The target was the C-type lectin domain of human killer cell lectin-like receptor subfamily F member 2: NEGKCYWFSTSFKTWKESQRDCTQLQAHLLVIQNLDELEFIQNSLKPGHFGWIGLYVTFQGNLWMWIDEHFLVPELFSVIGPTDDRSCAVITGNWVYSEDCSSTFKGICQ

The starting design was a 65-residue minibinder: PPADIEIIAAELTINDKTFYLFGEFNGEGEIDLLDWFAEDDGEMTEEEREKALEFIREAIRERRQ

A model of the two together, with the target as the first chain:
Amino acid sequence: NEGKCYWFSTSFKTWKESQRDCTQLQAHLLVIQNLDELEFIQNSLKPGHFGWIGLYVTFQGNLWMWIDEHFLVPELFSVIGPTDDRSCAVITGNWVYSEDCSSTFKGICQ
Amino acid sequence: PPADIEIIAAELTINDKTFYLFGEFNGEGEIDLLDWFAEDDGEMTEEEREKALEFIREAIRERRQ
């Protein structure tokens, strides 16, 4: 009986800057919890557009972790691209990609 | 109106029916509903549309404060 809102930014910013902007909206970068949510977000994105999500590579493990401190589970998706300690995730309508966290993309807040 | 937001997407349940909504701010600070889908392929009534828009407006107001 409640709704969920997702906010798609107009500004191109680094991953850390995007998280800060989400926090100023009393939100956080998107954390995807299930396949239905993944599908909805990917259907919400225009072709050719990328958005930062709240997923990054942990320092030592080369493992993807959500900002809520849960690890990415393989049943949800696999991230395409290099995995190193400067990698953050961007989502498109089809795939989730690894990008350097200092690159600039629009952010998705929830 | 938030200056840095392009599109608002929402999943909303009204009368046990789930809607997926996409909106964008217009030049008057209001939300234009660009598209919507009902989970069961039904149509959104005018009453349901107004409830959905008010949900989005309230979410925006809460985040501005």
């Amino acid at each position: 009986n409640e709704g969920k809102c997702y906010w798609f930014s107009t500004s191109f910013k680094t991953w850390k800057e995007s998280q800060r902007d989400c926090t100023q909206l009393q939100a956080h970068l998107l954390v995807i919890q299930n396949l239905d949510e993944l599908e909805f977000i990917q259907n919400s994105l225009k072709p050719g557009h990328f958005g930062w999500i709240g997923l990054y590579v942990t320092f030592q493990g080369n493992l993807w972790m959500w900002i809520d401190e849960h690890f990415l589970v393989p049943e949800l998706f696999s991230v395409i691209g290099p995995t190193d300690d400067r990698s953050c995730a961007v989502i498109t309508g089809n795939w989730v990609y690894s990008e350097d966290c200092s690159s600039t993309f629009k952010g998705i807040c929830q | 109106p938030p200056a840095d937001i392009e599109i608002i997407a929402a999943e909303l349940t009204i009368n046990d029916k789930t809607f997926y909504l996409f909106g964008e701010f217009n030049g008057e600070g209001e939300i234009d509903l660009l598209d919507w889908f009902a989970e069961d392929d039904g149509e959104m009534t005018e009453e349901e549309r107004e409830k959905a828009l008010e949900f989005i407006r309230e979410a925006i107001r809460e985040r501005r404060q």

The site centred on the target strand from Gly3 to Ser9, flanked by helices bearing Leu25, Phe40 and Ser44. The binder's first strand paired with that strand through backbone hydrogen bonds, while its helix covered target Cys5 and Trp7. All structures and binding outcomes here were computational predictions, not measurements.

Each design added mutations to the incumbent, the best binder so far.

## Design 1: p.Ala9Met and p.Arg63Ala

Binder Ala9, in the first strand, paired with the backbone of target Tyr6 and touched target Phe40. In the binder's helix, Arg63 lay against target Trp7 and Leu25. With both mutations, the binder was predicted to perform like the incumbent, which stayed. The model could not place it reliably, leaving the new contacts unknown.

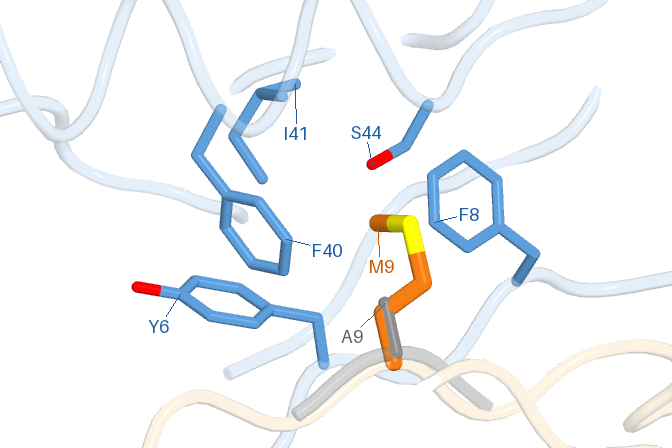
The p.Ala9Met mutation near target Tyr6, Phe8 and Phe40, with the old side chain gray, the new one orange and target residues blue. Throughout, dashed lines are the polar contacts of just the one model drawn; the text follows the consensus of the predictions, so the two can differ.

## Design 2: p.Asp41Gly

Asp41 sat in a binder loop without steady target contact. Once glycine was introduced, predicted binding became neither tighter nor weaker. The docking was uncertain, but removing a charge away from the interface plausibly mattered little.

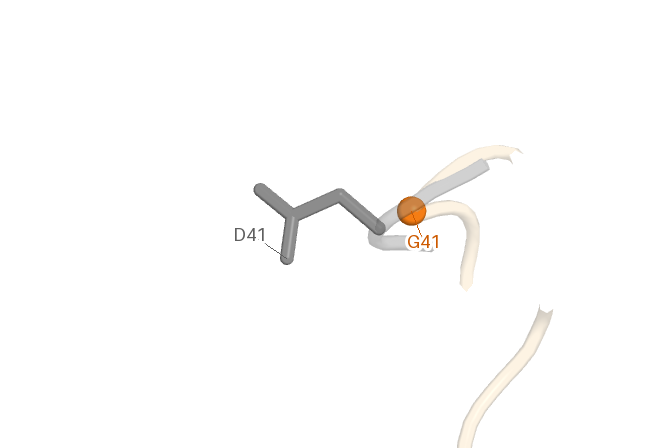
The p.Asp41Gly mutation, with no target residue near enough to draw.

## Design 3: p.Glu39Val, p.Ala59Val and p.Glu62Arg

Binder loop residue Glu39 had no lasting partner on the target. In the helix, Ala59 touched target Trp7 and Glu62 grazed target Gln26. The combination was computed to reduce affinity and was dropped. No dependable complex emerged, and this design alone could not separate the mutations' effects.

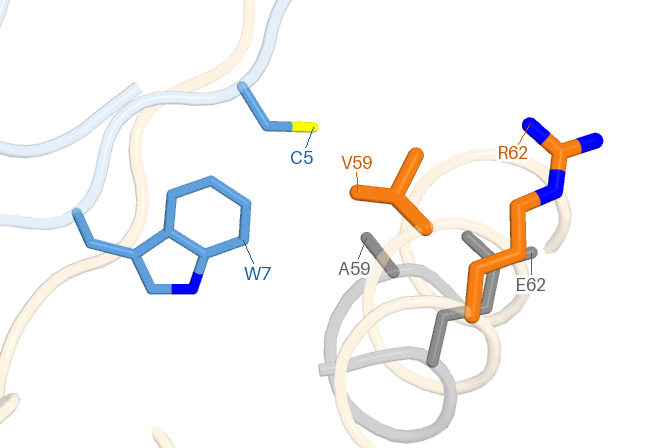
The p.Ala59Val and p.Glu62Arg mutations, with target Cys5 and Trp7.

## Design 4: p.Ala59Val

Binder Ala59, resting on target Trp7, was now mutated alone. The design was predicted to match the incumbent and was not kept. Its contacts were unresolved, but the result suggested that valine by itself did not explain the previous loss.

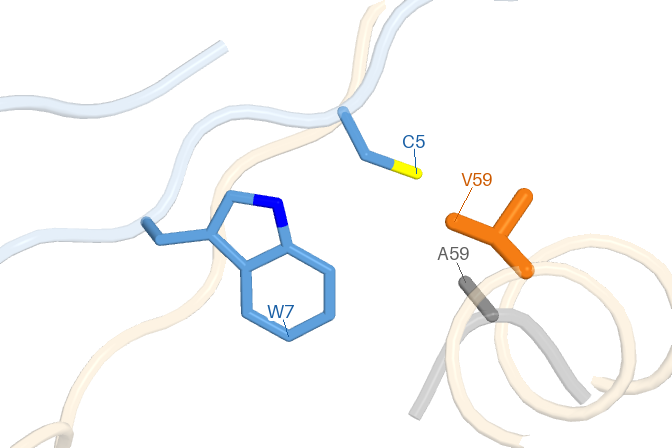
The p.Ala59Val mutation beside target Cys5 and Trp7.

## Design 5: p.Phe55Arg

Phe55, in the binder's helix, lay over target Gly3 and Cys5. Once arginine replaced it, the design became a weaker binder in the prediction and was set aside. Its placement was uncertain, though trading an aromatic ring for a flexible, charged side chain may have cost nonpolar packing.

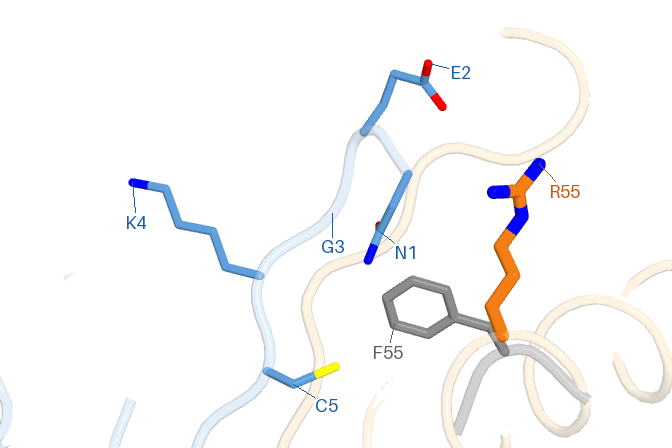
The p.Phe55Arg mutation near target Glu2, Gly3 and Cys5.

## Design 6: p.Ile5Leu

Ile5, in the loop before the binder's first strand, touched target Trp7 and Leu25. The mutation was modelled as affinity-neutral, so the incumbent stayed. No trustworthy arrangement emerged, but leucine, similar in size and equally nonpolar, could plausibly have served the same role.

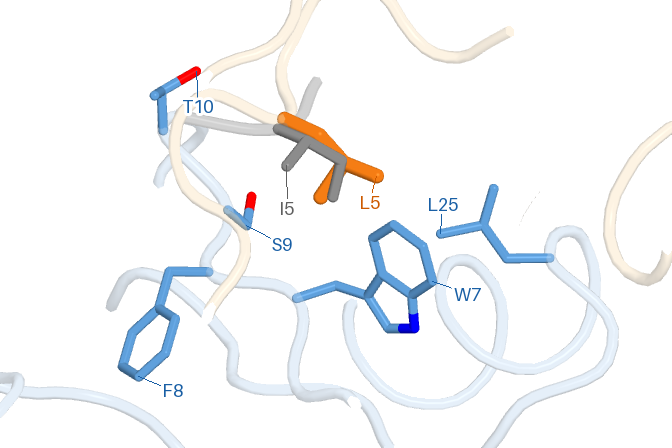
The p.Ile5Leu mutation with target Trp7, Phe8 and Leu25.

## Design 7: p.Ala9Met

Binder Ala9, paired with target Tyr6 and touching target Phe40, was mutated alone. The design was predicted to underperform the incumbent. Without a reliable structure, crowding by the longer methionine remained a guess. Comparison with design 1 hinted that p.Arg63Ala had offset the cost there.

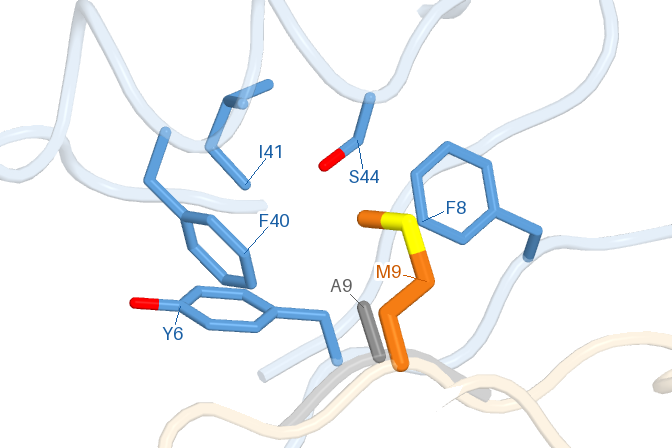
The p.Ala9Met mutation among target Tyr6, Phe8, Phe40 and Ser44.

## Design 8: p.Ala59Val and p.Glu62Arg

Binder Ala59 met target Trp7, and Glu62 only brushed target Gln26. Once both were mutated, binding was expected to be neither tighter nor weaker, and the starting design remained the incumbent. The geometry was unresolved. Design 3 differed only by p.Glu39Val, implicating that mutation in its loss, although no target contact explained why.

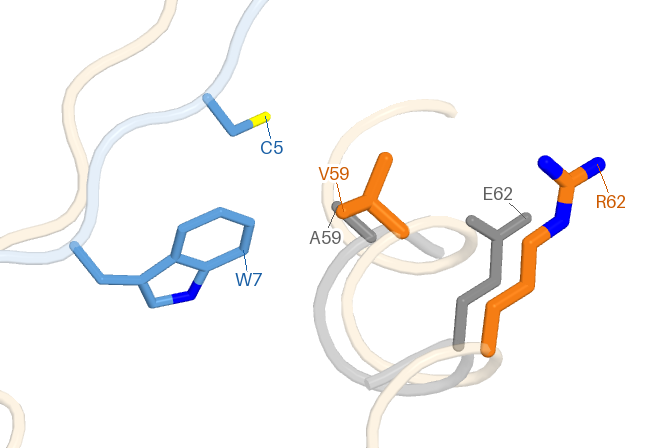
The p.Ala59Val and p.Glu62Arg mutations near target Cys5 and Trp7.

## Design 9: p.Ile7Ala, p.Glu11Arg and p.Phe55Arg

In the binder's first strand, Ile7 paired with and leaned on target Phe8, while Glu11 paired with target Lys4. Binder Phe55 covered target Gly3 and Cys5. Together, the mutations were predicted to enhance affinity greatly, and this design became the incumbent.

Ala7 and Arg11 preserved the strand contacts, and Arg55 hydrogen-bonded to the backbone of target Glu2. Binder Glu6 gained packing against target Phe8 and Ser9, and binder Ala9 also reached that phenylalanine. Glu6 lost its salt bridge to target Lys46, and binder Phe22 left target Phe40. A smaller residue at position 7 may have let the strands settle closer, but no mutation could be credited individually. Since p.Phe55Arg alone had been unfavorable, the other mutations apparently outweighed or altered its effect.

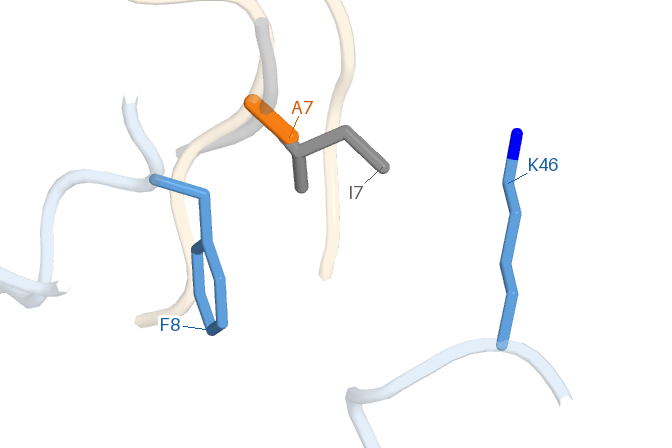
The p.Ile7Ala mutation with target Phe8 and Lys46.

## Design 10: p.Glu6Ser

Binder Glu6 paired with target Phe8, lay along target Phe8 to Thr10 and formed a salt bridge with target Lys106. The serine design was predicted to fall far below the incumbent. It had no reliable placement; short, neutral serine probably sacrificed both packing and charge pairing.

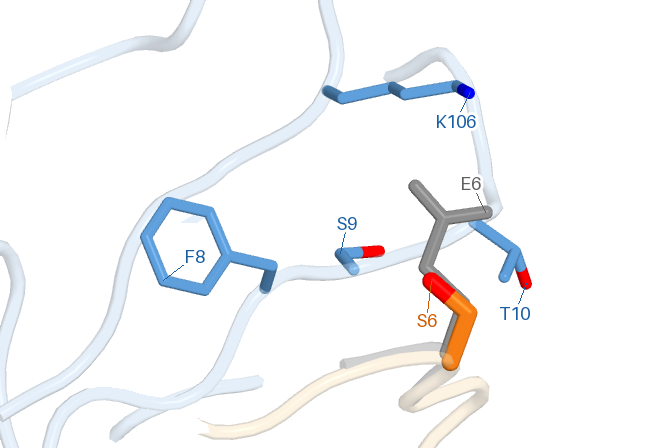
The p.Glu6Ser mutation with target Phe8, Ser9, Thr10 and Lys106.

## Design 11: p.Phe37Met

Phe37, in the binder's third strand, made no consistent target contact. Once methionine was introduced, the design became a tighter binder in the model and took over as incumbent. Met37 made no steady contact either, so the interface did not explain the gain. An effect on the binder's own fold was possible.

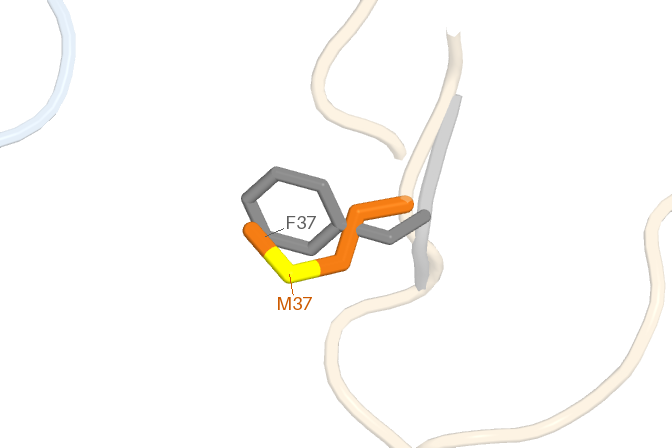
The p.Phe37Met mutation, with no target residue close enough to show.

## Design 12: p.Ala9Met and p.Lys51Ala

Binder Ala9 now nestled against target Tyr6, Phe8 and Phe40, while Lys51 in the helix had no regular target partner. The pair was computed to reduce affinity sharply and was discarded. No credible complex was obtained. Crowding at position 9 would have agreed with design 7, but p.Lys51Ala was never tested alone.

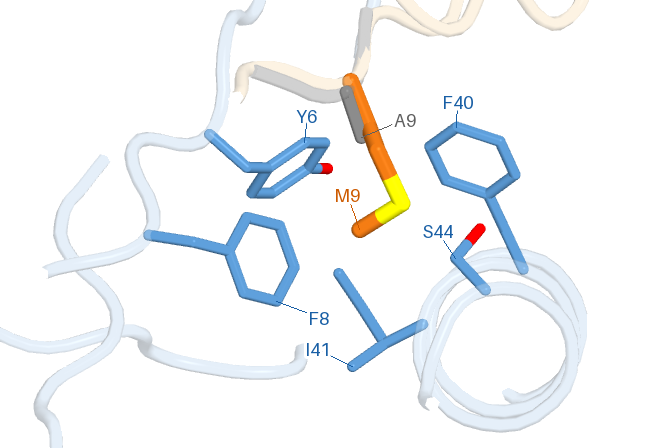
The p.Ala9Met mutation beside target Tyr6, Phe8 and Phe40.

## Design 13: p.Asp4Leu

Binder loop residue Asp4 hydrogen-bonded with target Ser9, Thr10 and Ser11, though it lay near the like charge of target Asp21. The leucine design was predicted to underperform the incumbent by a wide margin. Its position was uncertain, but a side chain unable to hydrogen-bond probably suited this polar patch poorly.

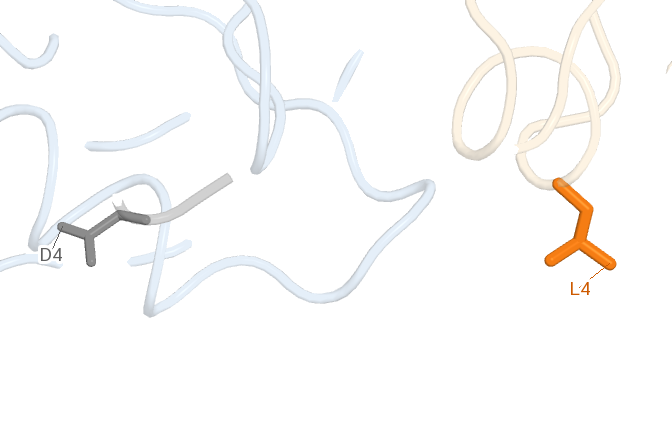
The p.Asp4Leu mutation, with the old binder overlaid on the new pose and no target residue near enough to draw.

## Design 14: p.Ile5His, p.Thr13His and p.Ile60Glu

Binder Ile5 touched target Trp7, Phe8 and Leu25; Thr13, in the first strand, skimmed target Glu2; and Ile60, in the helix, rested on target Trp7. Once all were mutated, predicted binding became far weaker, and the incumbent stayed.

His5 kept the aromatic contacts but lost target Leu25. His13 touched target Asn1 and paired with the backbone of target Glu2, while Glu60 hydrogen-bonded to target Trp7. Binder Glu6 lost packing against target Phe8 and Ser9. The new hydrogen bonds seemingly could not repay the lost nonpolar contact, though the mutations were not separated.

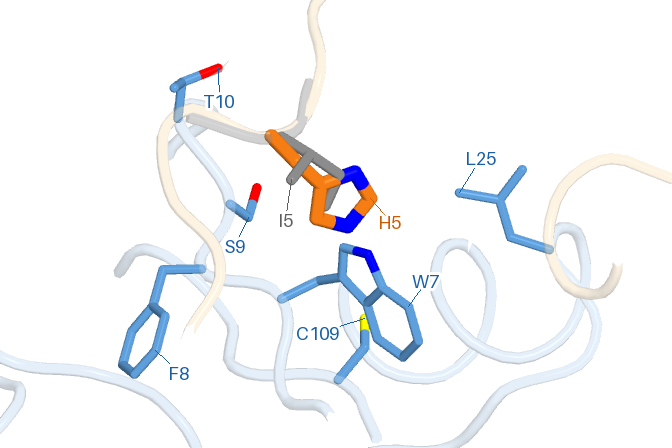
The p.Ile5His mutation with target Trp7, Phe8 and Leu25.

## Design 15: p.Asp4Asn and p.Arg63Val

Binder Asp4 bonded to target Ser9 through Ser11. Binder Arg63 lay on target Trp7 and Leu25 and hydrogen-bonded to the latter's backbone. In the prediction, the pair probably reduced affinity, and it was not kept.

Asn4 retained the hydrogen bonds without the like-charge pairing, and Val63 retained the packing but lost the backbone bond. Binder Arg55 gained a salt bridge with target Glu2. These mixed changes offered no clear explanation.

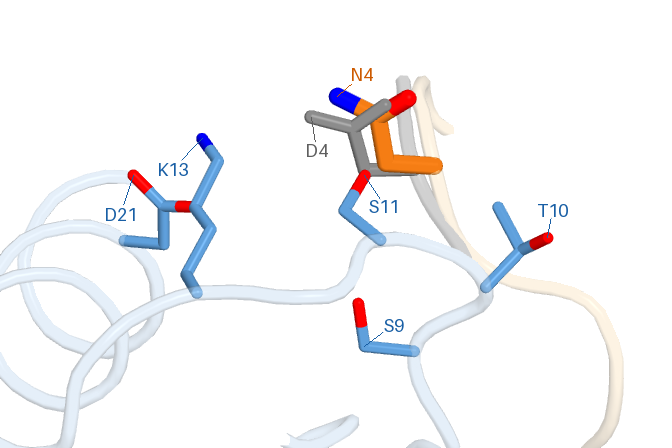
The p.Asp4Asn mutation with target Ser9, Thr10, Ser11 and Asp21.

## Design 16: p.Ala59Met

Binder Ala59 sat against target Trp7. With methionine there, the design was predicted to underperform the incumbent. Met59 touched target Cys5 instead, and among other shifts, binder Arg63 lost its packing against target Leu25. Valine had been tolerated earlier, so the longer side chain may have displaced the helix.

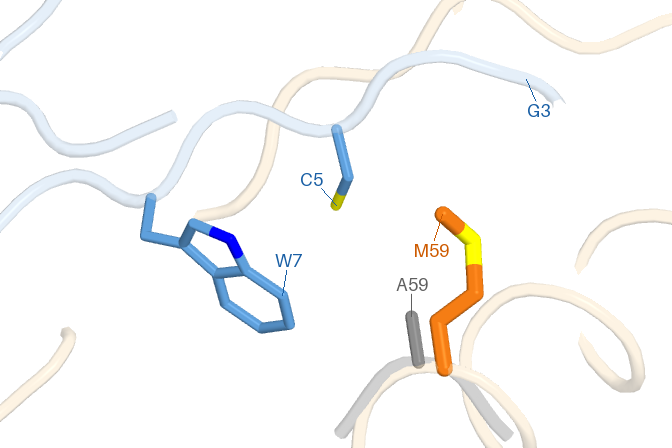
The p.Ala59Met mutation with target Gly3, Cys5 and Trp7.

## Design 17: p.Ile5Asn

Binder Ile5 occupied the patch formed by target Trp7, Phe8 and Leu25. Once asparagine was introduced, the design was expected to bind far more weakly and was dropped. It could not be docked with confidence. Alongside the tolerated leucine and the unfavorable histidine-containing design, this suggested a need for an aliphatic side chain.

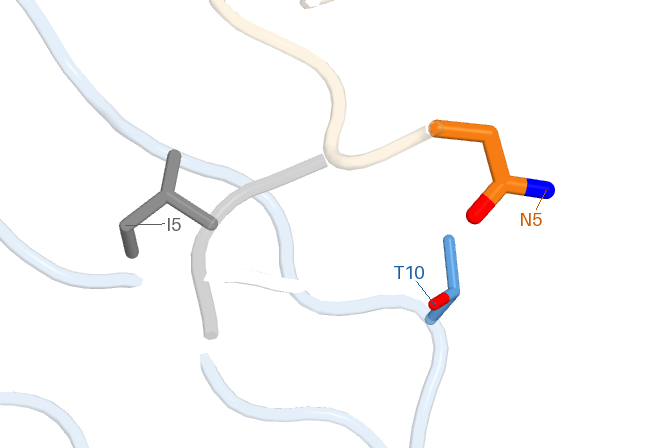
The p.Ile5Asn mutation near target Thr10, with the old binder overlaid on the new pose.

## Design 18: p.Ile8Val and p.Arg63Ala

Ile8, in the binder's first strand, touched target Trp7. Binder Arg63 contacted target Trp7 and Leu25, including the leucine's backbone. The pair was predicted to enhance affinity, and the design became the incumbent.

Val8 still met target Trp7, while Ala63 kept only the packing against target Leu25. Binder Ile56 now reached target Trp7, and binder Glu62 made a backbone hydrogen bond to target Gln26. Binder Asp4 lost its bond to target Ser9 but also its closeness to target Asp21. Smaller side chains may have let the helix settle around the tryptophan. Shortening position 63 had not sufficed in design 15, however, and the credit here belonged to the pair.

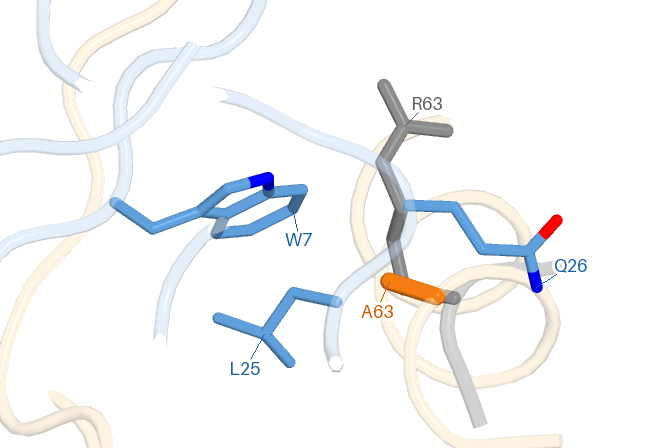
The p.Arg63Ala mutation with target Trp7, Leu25 and Gln26.

## What the predictions favored

Design 18 was the best overall, with far stronger predicted binding than the start. It carried p.Ile7Ala, p.Ile8Val, p.Glu11Arg, p.Phe37Met, p.Phe55Arg and p.Arg63Ala.

Its sequence was: PPADIEAVAARLTINDKTFYLFGEFNGEGEIDLLDWMAEDDGEMTEEEREKALERIREAIREARQ

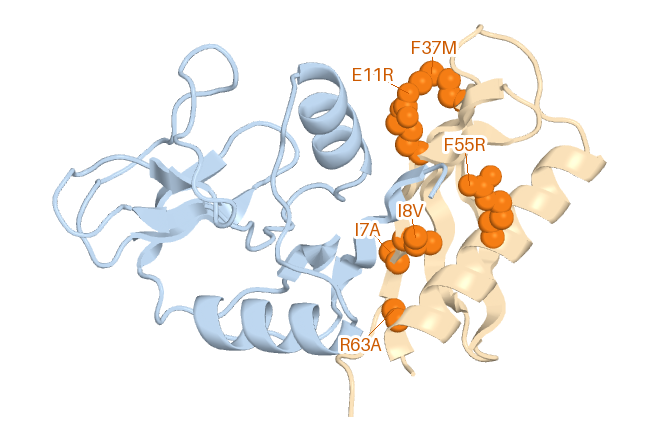
The final complex, with the target pale blue, the binder pale orange and side chains that differ from the start as orange spheres.

The predictions favored a binder strand, positions 6 to 11, paired backbone to backbone with target Lys4, Tyr6 and Phe8. Along it, they favored glutamate at 6, reaching target Lys106, and a small alanine at 9 against the target's aromatic rings. The preceding loop did best with aspartate at 4 beside target Thr10 and an aliphatic residue at 5 against target Trp7 and Leu25.

Target Trp7 was best served by nonpolar cover from binder Ile5, Val8, Ile56, Ala59 and Ile60, with Ala63 on target Leu25. The binder's second strand added Tyr20 against target Phe40, Phe22 against target Ser44 and a salt bridge from Glu24 to target Lys46. Binder Ala7, Arg11 and Arg55 were supported only as a group, and Met37 helped without steady target contact.

The predictions argued against methionine at binder positions 9 and 59, leucine at 4, serine at 6 and a polar residue at 5. They also cautioned against trading nonpolar packing around target Trp7 for extra hydrogen bonds.